# Side-chain replacements in a minibinder against a DUF2716 protein

The target is a DUF2716 domain-containing protein from Clostridiaceae.

Target sequence: MLISDNAEYNAIWNKVYDKLNFKPSCEYRGHSLGGTLPFEIASSYSIYAIENMNEGQIDQMDDLIRKCLICCTSDDRKWYALDWHHSAFVFSPYNIQEQQDTWVDGERYSGGGYNAFFPSFYPDGDYYFFIDEKFENGYLGHPWRQEVWVFGSVVQNEIKKICIELGWKPIK

Starting minibinder: VEAEFREVARAYRAARAEDPVSLEVLAQIIDLIRSNPASSFSERQRRVLKRFLNDYKRRGVLSEEIREALERLE

Co-folded model of the target and the binder:
């Protein structure tokens, strides 16, 4: 379900910036040397390089990752699906469905003001984050590093089981 | 179609770091869409191509070609 309330949208993103110490950057060309990490996560986390996935692996990704989120999620627990500077959604991994595109003309920089696309587990051109409503488990896509960061012990263990099948390479 | 899609997606991601409004990459996206029936793309691929085109619109790149391409992906 699209988050259209600006106060709710901003509260969620404030948690991303505060709890994960999110440091967005759209540049990776050599300037990442000695640079700041994109996140600081106090709990246990894992990092995977995803740049070598083939198209068949990307096509399987939605089902495989959804199953991992289900394993750490009670029936009534919701997640946020976040597109940096754009749309935000509340969803359940048990009943995840593709959201229809929503056109909102005239908005240039509002988080709820542009085309409302449901984010992809593959970070195609922007930061796509999937975080449960308690901020205990997360799946964080970095488009320029071509990395996925995962936090939450259960979701980390489930991702570890499928990372080879997806062609991911563990970094941390 | 799959290989062509992957090449265009890679070009888009690479350009975002250096020139997020690259007209060369936009032309590649439009050419891919024009050269293939919409049914030859998976639902995920169509959604990704729509997302790419809409990002150009959000950045102020407006053209009849973008509008036509989005309609063709429906």
């Amino acid at each position: 379900m699209l988050i259209s309330d600006n106060a709710e949208y901003n509260a969620i993103w404030n948690k991303v910036y505060d709890k994960l110490n999110f440091k967005p950057s759209c540049e990776y060309r050599g300037h990442s040397l000695g640079g700041t990490l994109p996140f600081e996560i106090a709990s246990s986390y894992s990092i995977y390089a995803i740049e070598n996935m083939n198209e068949g692996q990307i096509d399987q990704m939605d089902d495989l990752i959804r199953k991992c989120l289900i394993c750490c999620t009670s029936d009534d627990r919701k997640w946020y699906a976040l597109d940096w500077h754009h749309s935000a959604f509340v969803f359940s991994p048990y009943n995840i469905q593709e959201q229809q595109d929503t056109w909102v003309d005239g908005e240039r920089y509002s988080g709820g003001g542009y085309n409302a696309f449901f984010p992809s587990f593959y970070p195609d051109g922007d930061y796509y984050f999937f975080i449960d409503e308690k901020f205990e488990n997360g799946y964080l896509g970095h488009p320029w590093r071509q990395e996925v960061w995962v936090f939450g012990s259960v979701v980390q263990n489930e991702i570890k089981k499928i990372c080879i099948e997806l062609g991911w390479k563990p970094i941390k | 179609v799959e290989a062509e899609f992957r090449e265009v997606a890679r070009a888009y991601r690479a350009a975002r770091a250096e020139d997020p409004v690259s007209l060369e990459v936009l032309a590649q996206i439009i050419d891919l869409i024009r050269s293939n029936p919409a049914s030859s793309f998976s639902e995920r691929q169509r959604r990704v191509l729509k997302r790419f085109l809409n990002d150009y619109k959000r950045r102020g790149v407006l053209s009849e070609e973008i509008r036509e391409a989005l309609e063709r992906l429906e």

All structures and binding effects described here are computed predictions, not laboratory measurements.

## Step 1: R16P and E18V

Together, R16P and E18V are predicted to impair binding relative to the starting design, which remains the template (the best design so far). In helix 1, the binder's Arg16 forms a salt bridge with target Asp126 and hydrogen-bonds to the Gly125 backbone, while Glu18 has no consistent partner. The variant cannot be placed reliably. Proline lacks arginine's charge and disrupts helices, making it the likelier culprit.

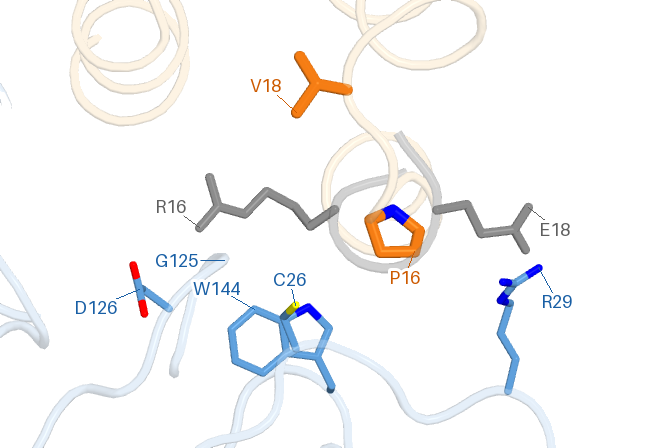
R16P and E18V overlaid on the earlier pose near target Gly125 and Asp126, with old side chains gray, new ones orange and target residues blue. Dashes in these pictures mark polar contacts in a single prediction; only those that persist from model to model count as bonds in the text.

## Step 2: R44K and F52M

These helix 3 replacements score below the template, leaving the binding mode uncertain. Binder Arg44 pairs with target Glu55 and Asp59 and rests against Ile58, whereas Phe52 only grazes target Asp124. Lysine keeps the charge but may bridge carboxylates less well than a broad guanidinium group. F52M could also contribute.

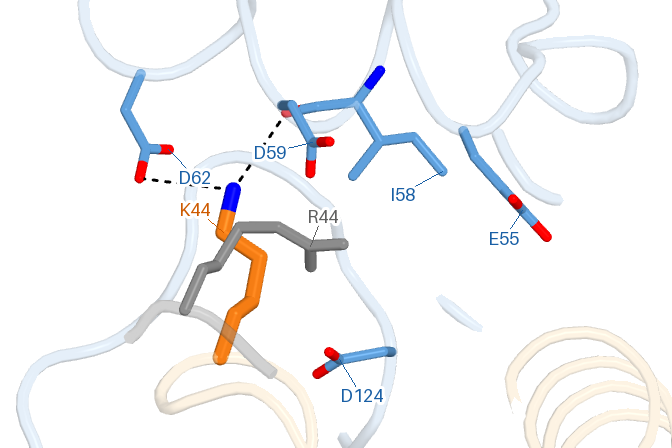
R44K beside target Glu55, Ile58 and Asp59.

## Step 3: R51Y and R58M

This pair in helix 3 is predicted to improve binding greatly and becomes the template. Binder Arg51 lies against target Phe117 and Tyr128, hydrogen-bonding to Tyr128 and the Phe118 backbone. Tyr51 keeps both aromatic neighbors and instead hydrogen-bonds to Asp83 and His86.

Binder Arg58 touches target His86 and Tyr114, with hydrogen bonds to His86 and the Asn115 backbone. Met58 trades those bonds for added contact with Trp103 and Tyr109 and a backbone hydrogen bond to Gly111. Both sites are rich in aromatic rings and plausibly prefer uncharged side chains, though this step cannot divide the credit.

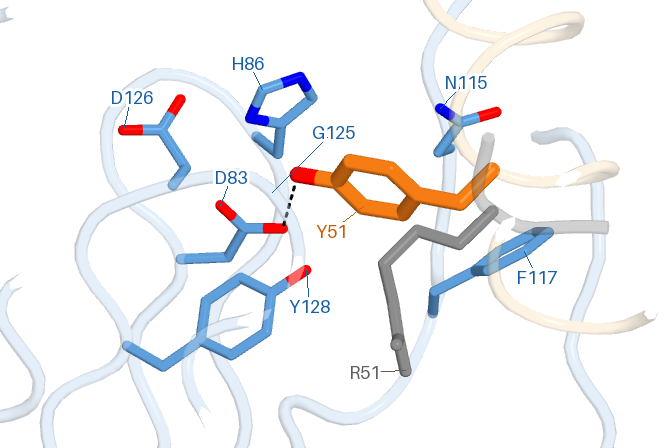
R51Y among target Asp83, His86, Phe117 and Tyr128.

## Step 4: E2R

E2R scores far below the template. Binder Glu2, in helix 1, sits against target Glu55, so reversing its charge might seem helpful. Yet Arg2 hardly reaches Glu55, the binder shifts, and helix 1 loses contacts with target Tyr28 and Gly125. An opposite charge nearby does not guarantee a salt bridge.

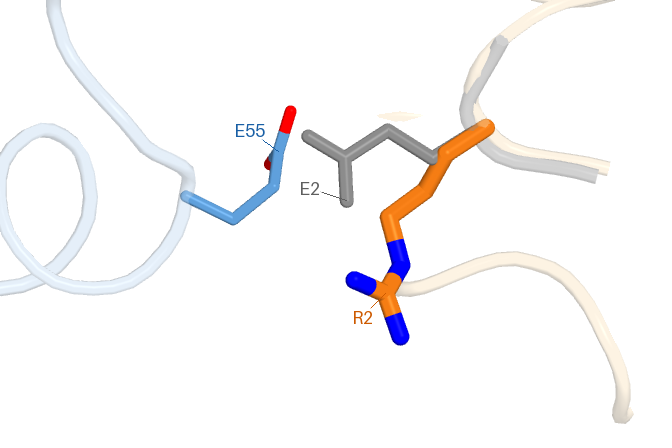
E2R next to target Glu55.

## Step 5: A17Q and F52Y

Predicted binding is essentially unchanged with A17Q and F52Y, so neither is kept. Binder Gln17 touches target Cys26 just as alanine does. Tyr52 adds a hydrogen bond to the target's Asp124 backbone, which phenylalanine only skims, while binder Arg10 loses touch with target Tyr28. Small gains and losses may cancel.

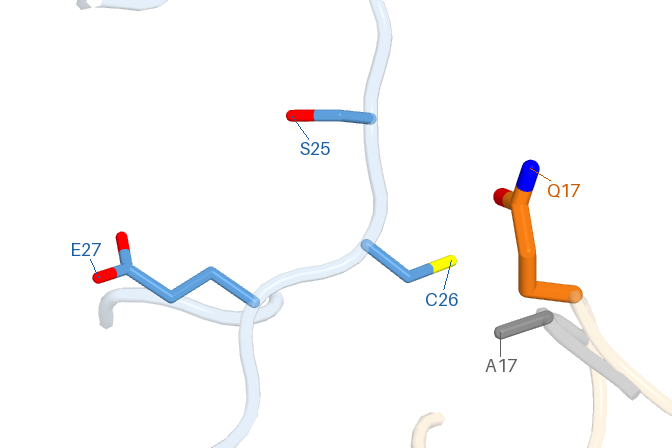
A17Q near target Ser25, Cys26 and Glu27.

## Step 6: R47F and K57E

The combination of R47F and K57E is predicted to impair binding severely, and no dependable pose emerges. In helix 3, binder Arg47 forms a salt bridge with target Asp101 and a hydrogen bond to the Phe118 backbone, while Lys57 lies against target Trp103. Phenylalanine can make neither polar interaction, and glutamate adds negative charge facing an acidic target. Either could be responsible.

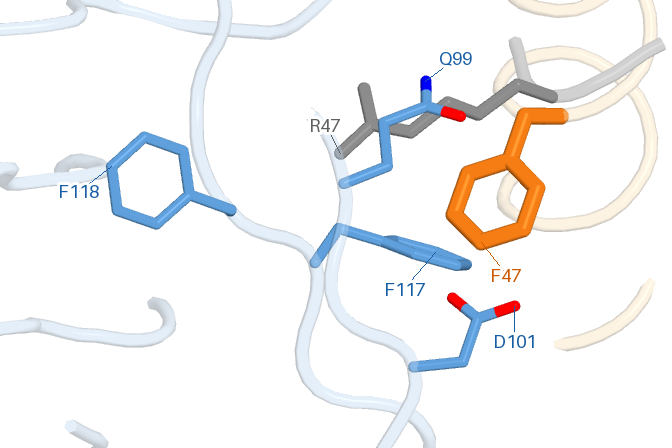
R47F near target Asp101, Phe117 and Phe118.

## Step 7: R16F and R44L

With R16F and R44L, the design scores far below the template and has no trustworthy placement. Binder Arg16 pairs with target Asp126 and touches Trp144, and Arg44 now bridges Glu55 and Asp124 beside Ile58. Hydrophobic replacements might suit the tryptophan and isoleucine, but they probably leave the carboxylates without partners.

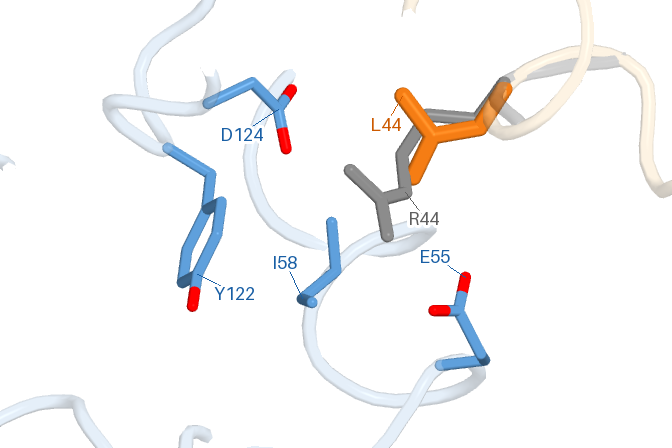
R44L overlaid on the earlier pose near target Glu55, Ile58 and Asp124.

## Step 8: Q45R and Y51N

A large predicted loss of binding follows Q45R and Y51N, and the model cannot settle on a complex. Binder Gln45, in helix 3, has only marginal contact with target Glu55. Tyr51, by contrast, nestles among target Asp83, His86, Phe117 and Tyr128. Asparagine is probably too short to fill that space, although Arg45 may share the blame.

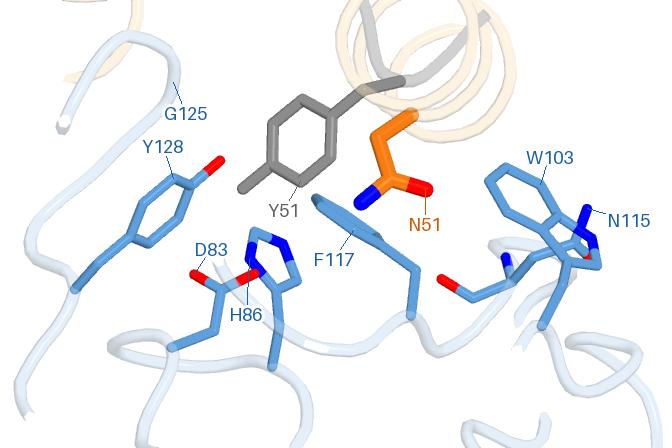
Y51N among target Asp83, His86, Phe117 and Tyr128.

## Step 9: R16K and N54K

R16K with N54K is predicted to improve binding, and both enter the template. Binder Lys16 preserves the salt bridge to target Asp126 and exchanges arginine's Trp144 contact for a hydrogen bond to the Gly125 backbone. In helix 3, Lys54 touches target Trp103, as asparagine does, and also reaches Asn115. Its length and charge may suit this acidic target, but neither lysine is tested alone. Binder Tyr51 gives up its hydrogen bond to target His86.

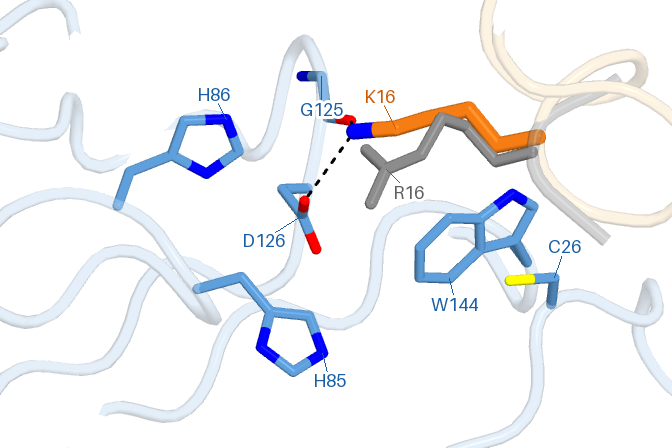
R16K near target Gly125, Asp126 and Trp144.

## Step 10: D55S

On its own, D55S scores far below the template. Binder Asp55, in helix 3, hydrogen-bonds to target His86, which the shorter serine scarcely reaches. Binder Tyr51 picks up contact with that histidine, but apparently cannot make up for the missing bond.

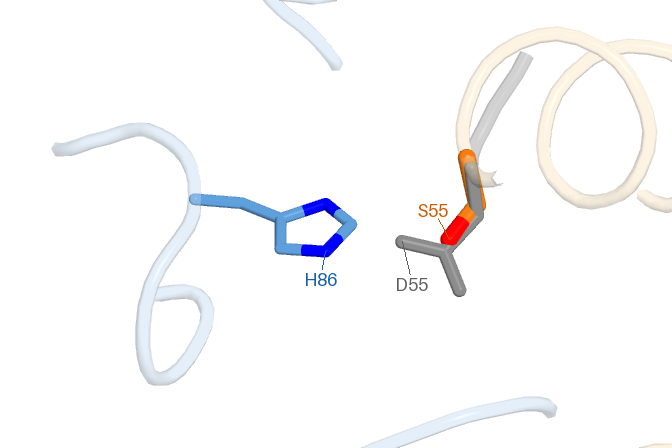
D55S beside target His86.

## Step 11: F52Y

This time F52Y scores above the template and is carried forward. Binder Phe52 only brushes target Asp124 and Gly125, whereas tyrosine's hydroxyl allows a hydrogen bond to the Asp124 backbone. Neighboring Tyr51 also gains a hydrogen bond to target Tyr128. The same Asp124 bond appears in step 5, so A17Q or the earlier template may have masked its benefit.

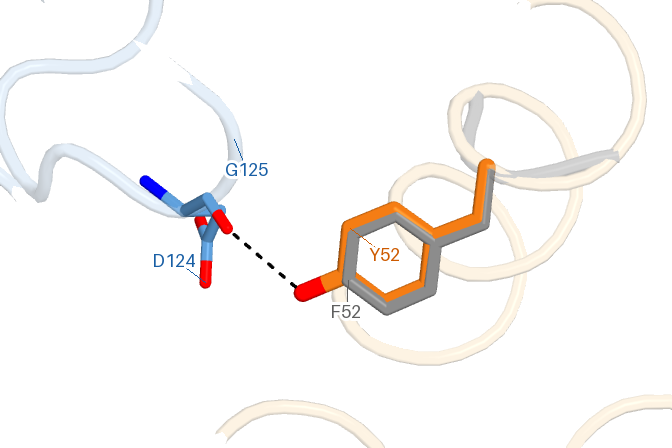
F52Y beside target Asp124 and Gly125.

## Step 12: E2G

E2G is predicted to impair binding sharply. Glycine gives up the contact with target Glu55, binder Arg6 loses its hydrogen bond to the Met53 backbone, and binder Tyr51 separates from target Tyr128. Since arginine also fares poorly here, Glu2 may help position helix 1, though the contacts do not explain why an acid is preferred.

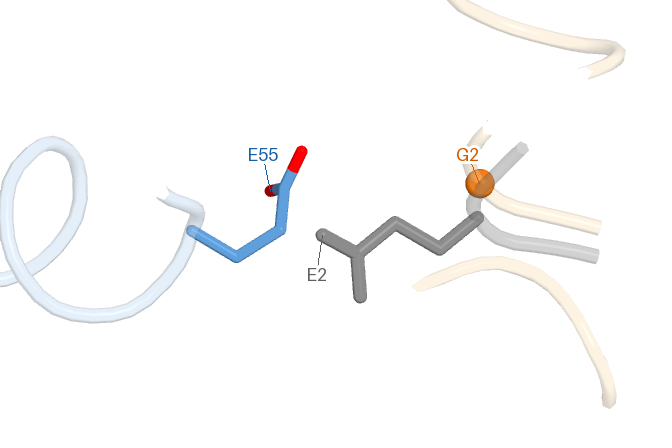
E2G next to target Glu55.

## Step 13: Y51R

Restoring arginine with Y51R puts the score far below the template's. Binder Tyr51 hydrogen-bonds to target Asp83 and Tyr128 and sits against Phe117, Gly125 and Tyr128. Arg51 retains only Phe117. This isolates position 51 and suggests that tyrosine's ring and hydroxyl contribute to the gain in step 3.

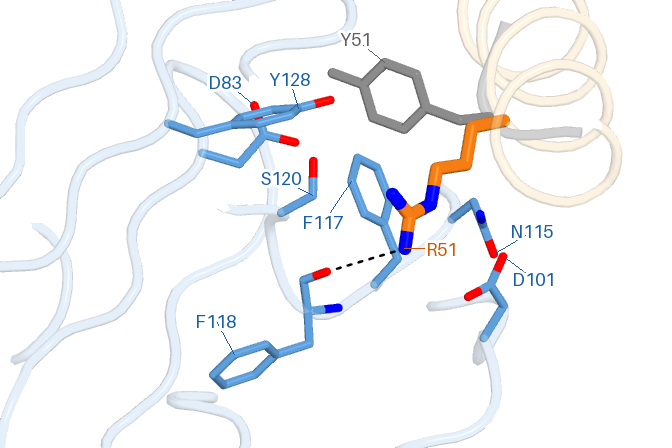
Y51R among target Asp83, Phe117 and Tyr128.

## Step 14: Y52H and K57H

The two histidines are predicted to impair binding greatly. Binder His52 still hydrogen-bonds to the target's Asp124 backbone, and His57 still touches Trp103, so the local contacts explain little. Elsewhere, binder Tyr12 leaves target Gly125 and Tyr51 loses its bond to target Tyr128, hinting at a poorer overall fit.

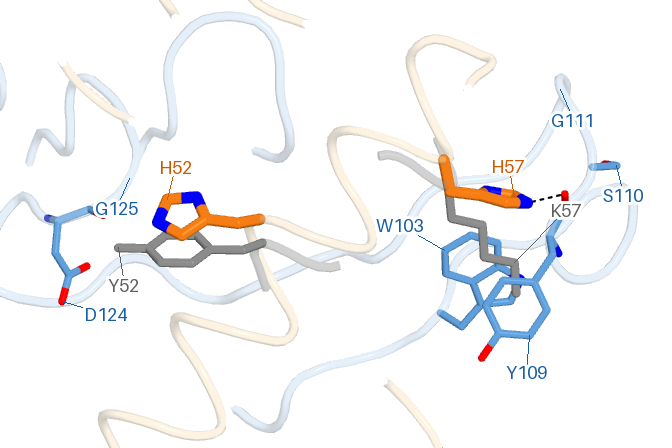
Y52H and K57H near target Asp124 and Trp103.

## Step 15: K16I and Q45V

K16I plus Q45V scores far below the template, with no reliable docking arrangement. Isoleucine cannot reproduce binder Lys16's bonds to target Asp126 and Gly125, while Gln45 has little contact to lose. Every uncharged residue tried at position 16 accompanies a loss, although always alongside another replacement. Both new side chains are also β-branched, which helices tend to disfavor.

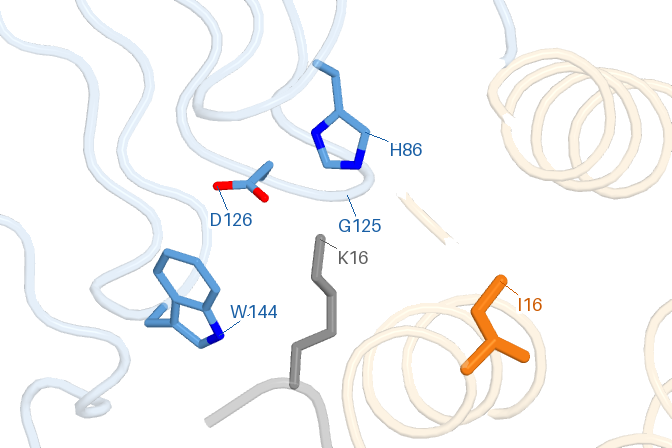
K16I overlaid on the earlier pose near target Gly125, Asp126 and Trp144.

## Step 16: R13H and M58S

Making R13H and M58S together is predicted to impair binding. In helix 1, binder His13 keeps arginine's contacts with target Pro143 and Trp144 and adds Tyr28, Asp124 and Gly125. Ser58 retains target Gly111 and Tyr114 and gains a backbone bond to Ser110, but loses methionine's contact with His86 and Tyr109. Binder Arg47 and Tyr51 also lose hydrogen bonds. The added contacts seem not to offset these losses.

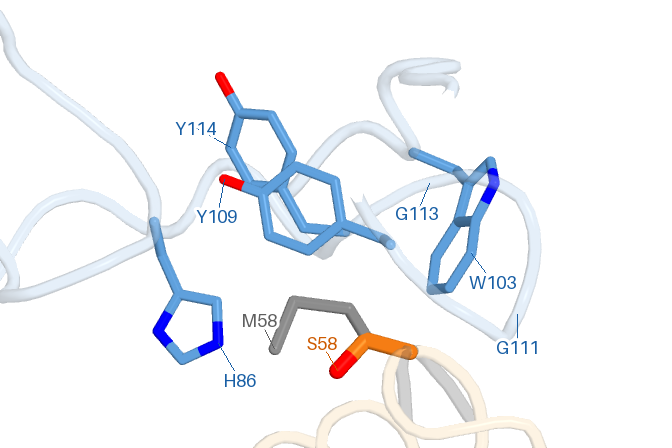
M58S among target His86, Tyr109, Gly111 and Tyr114.

## Step 17: L62I

L62I scores about level with the template and is not adopted. This binder loop residue only grazes target Gly111 as either isomer, so its branching probably matters little.

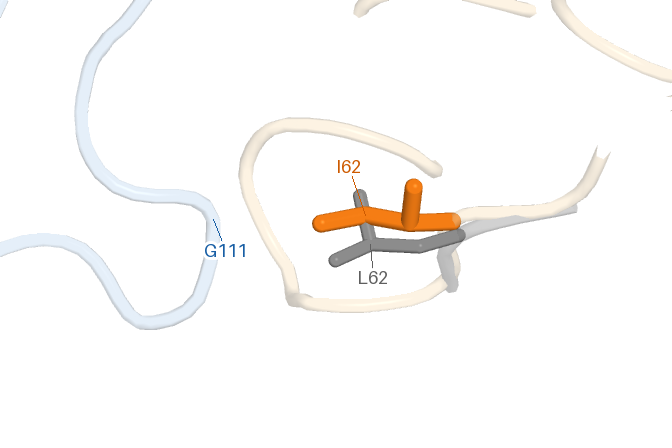
L62I near target Gly111.

## Step 18: R6K and K57T

The variant carrying R6K and K57T scores below the template. Binder Lys6 maintains arginine's hydrogen bond to the target's Met53 backbone, and Thr57 still meets Trp103. Binder Tyr51 again loses its bond to target Tyr128, but the contacts do not reveal which replacement is responsible.

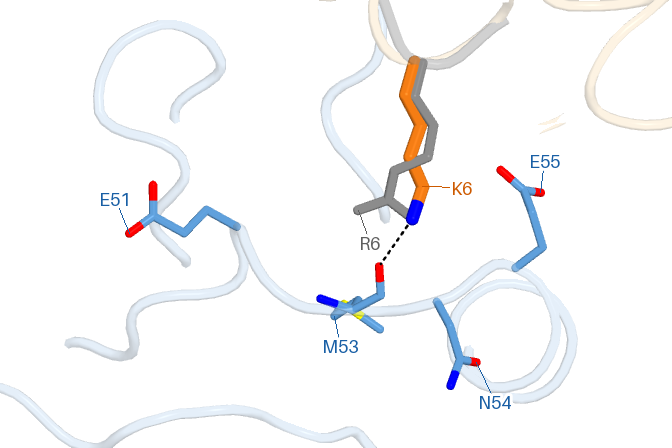
R6K near target Met53 and Glu55.

## The final design

The best design is the template from step 11, carrying R16K, R51Y, F52Y, N54K and R58M. It scores far above the starting design, and its interface is modelled with confidence.

Final sequence: VEAEFREVARAYRAAKAEDPVSLEVLAQIIDLIRSNPASSFSERQRRVLKYYLKDYKMRGVLSEEIREALERLE

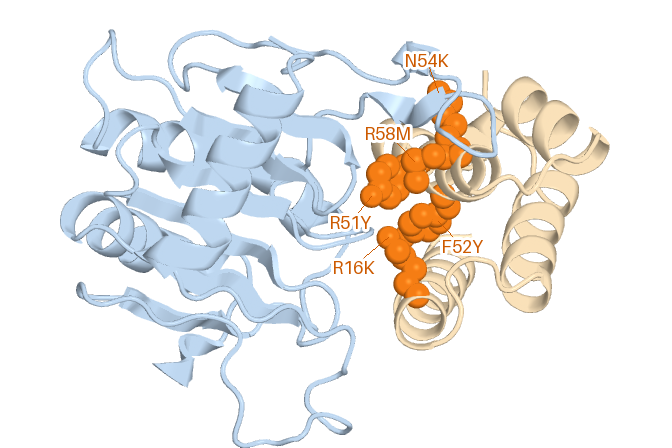
The final complex, with the target pale blue, the binder pale orange and side chains that differ from the start as orange spheres.

## What this target wants from a binder

The predictions favor an interface centered on binder helix 3. The clearest preferences, each tested alone, are Tyr51 among target Asp83, Phe117 and Tyr128, Tyr52 bonding to the Asp124 backbone, and Asp55 bonding to His86. Helix 1 also favors keeping Glu2 over arginine or glycine.

Paired replacements give weaker evidence for the rest. They favor a long, nonpolar Met58 against target His86, Tyr109 and Tyr114, with lysines at binder positions 54 and 57 along target Trp103. Positive side chains appear to suit the acidic patches: in the final model, binder Lys16 pairs with target Asp126, Arg44 with Glu55 and Asp124, and Lys50 and Lys54 with Asp101. Binder Arg47 is worth keeping for its bond to the target's Phe118 backbone.

The predictions argue against hydrophobic replacements at binder positions 16, 44 and 47, shorter side chains at 51, 55, 57 and 58, and proline within helix 1. Positive charge is not a universal fix, since arginine scores poorly at both positions 2 and 51.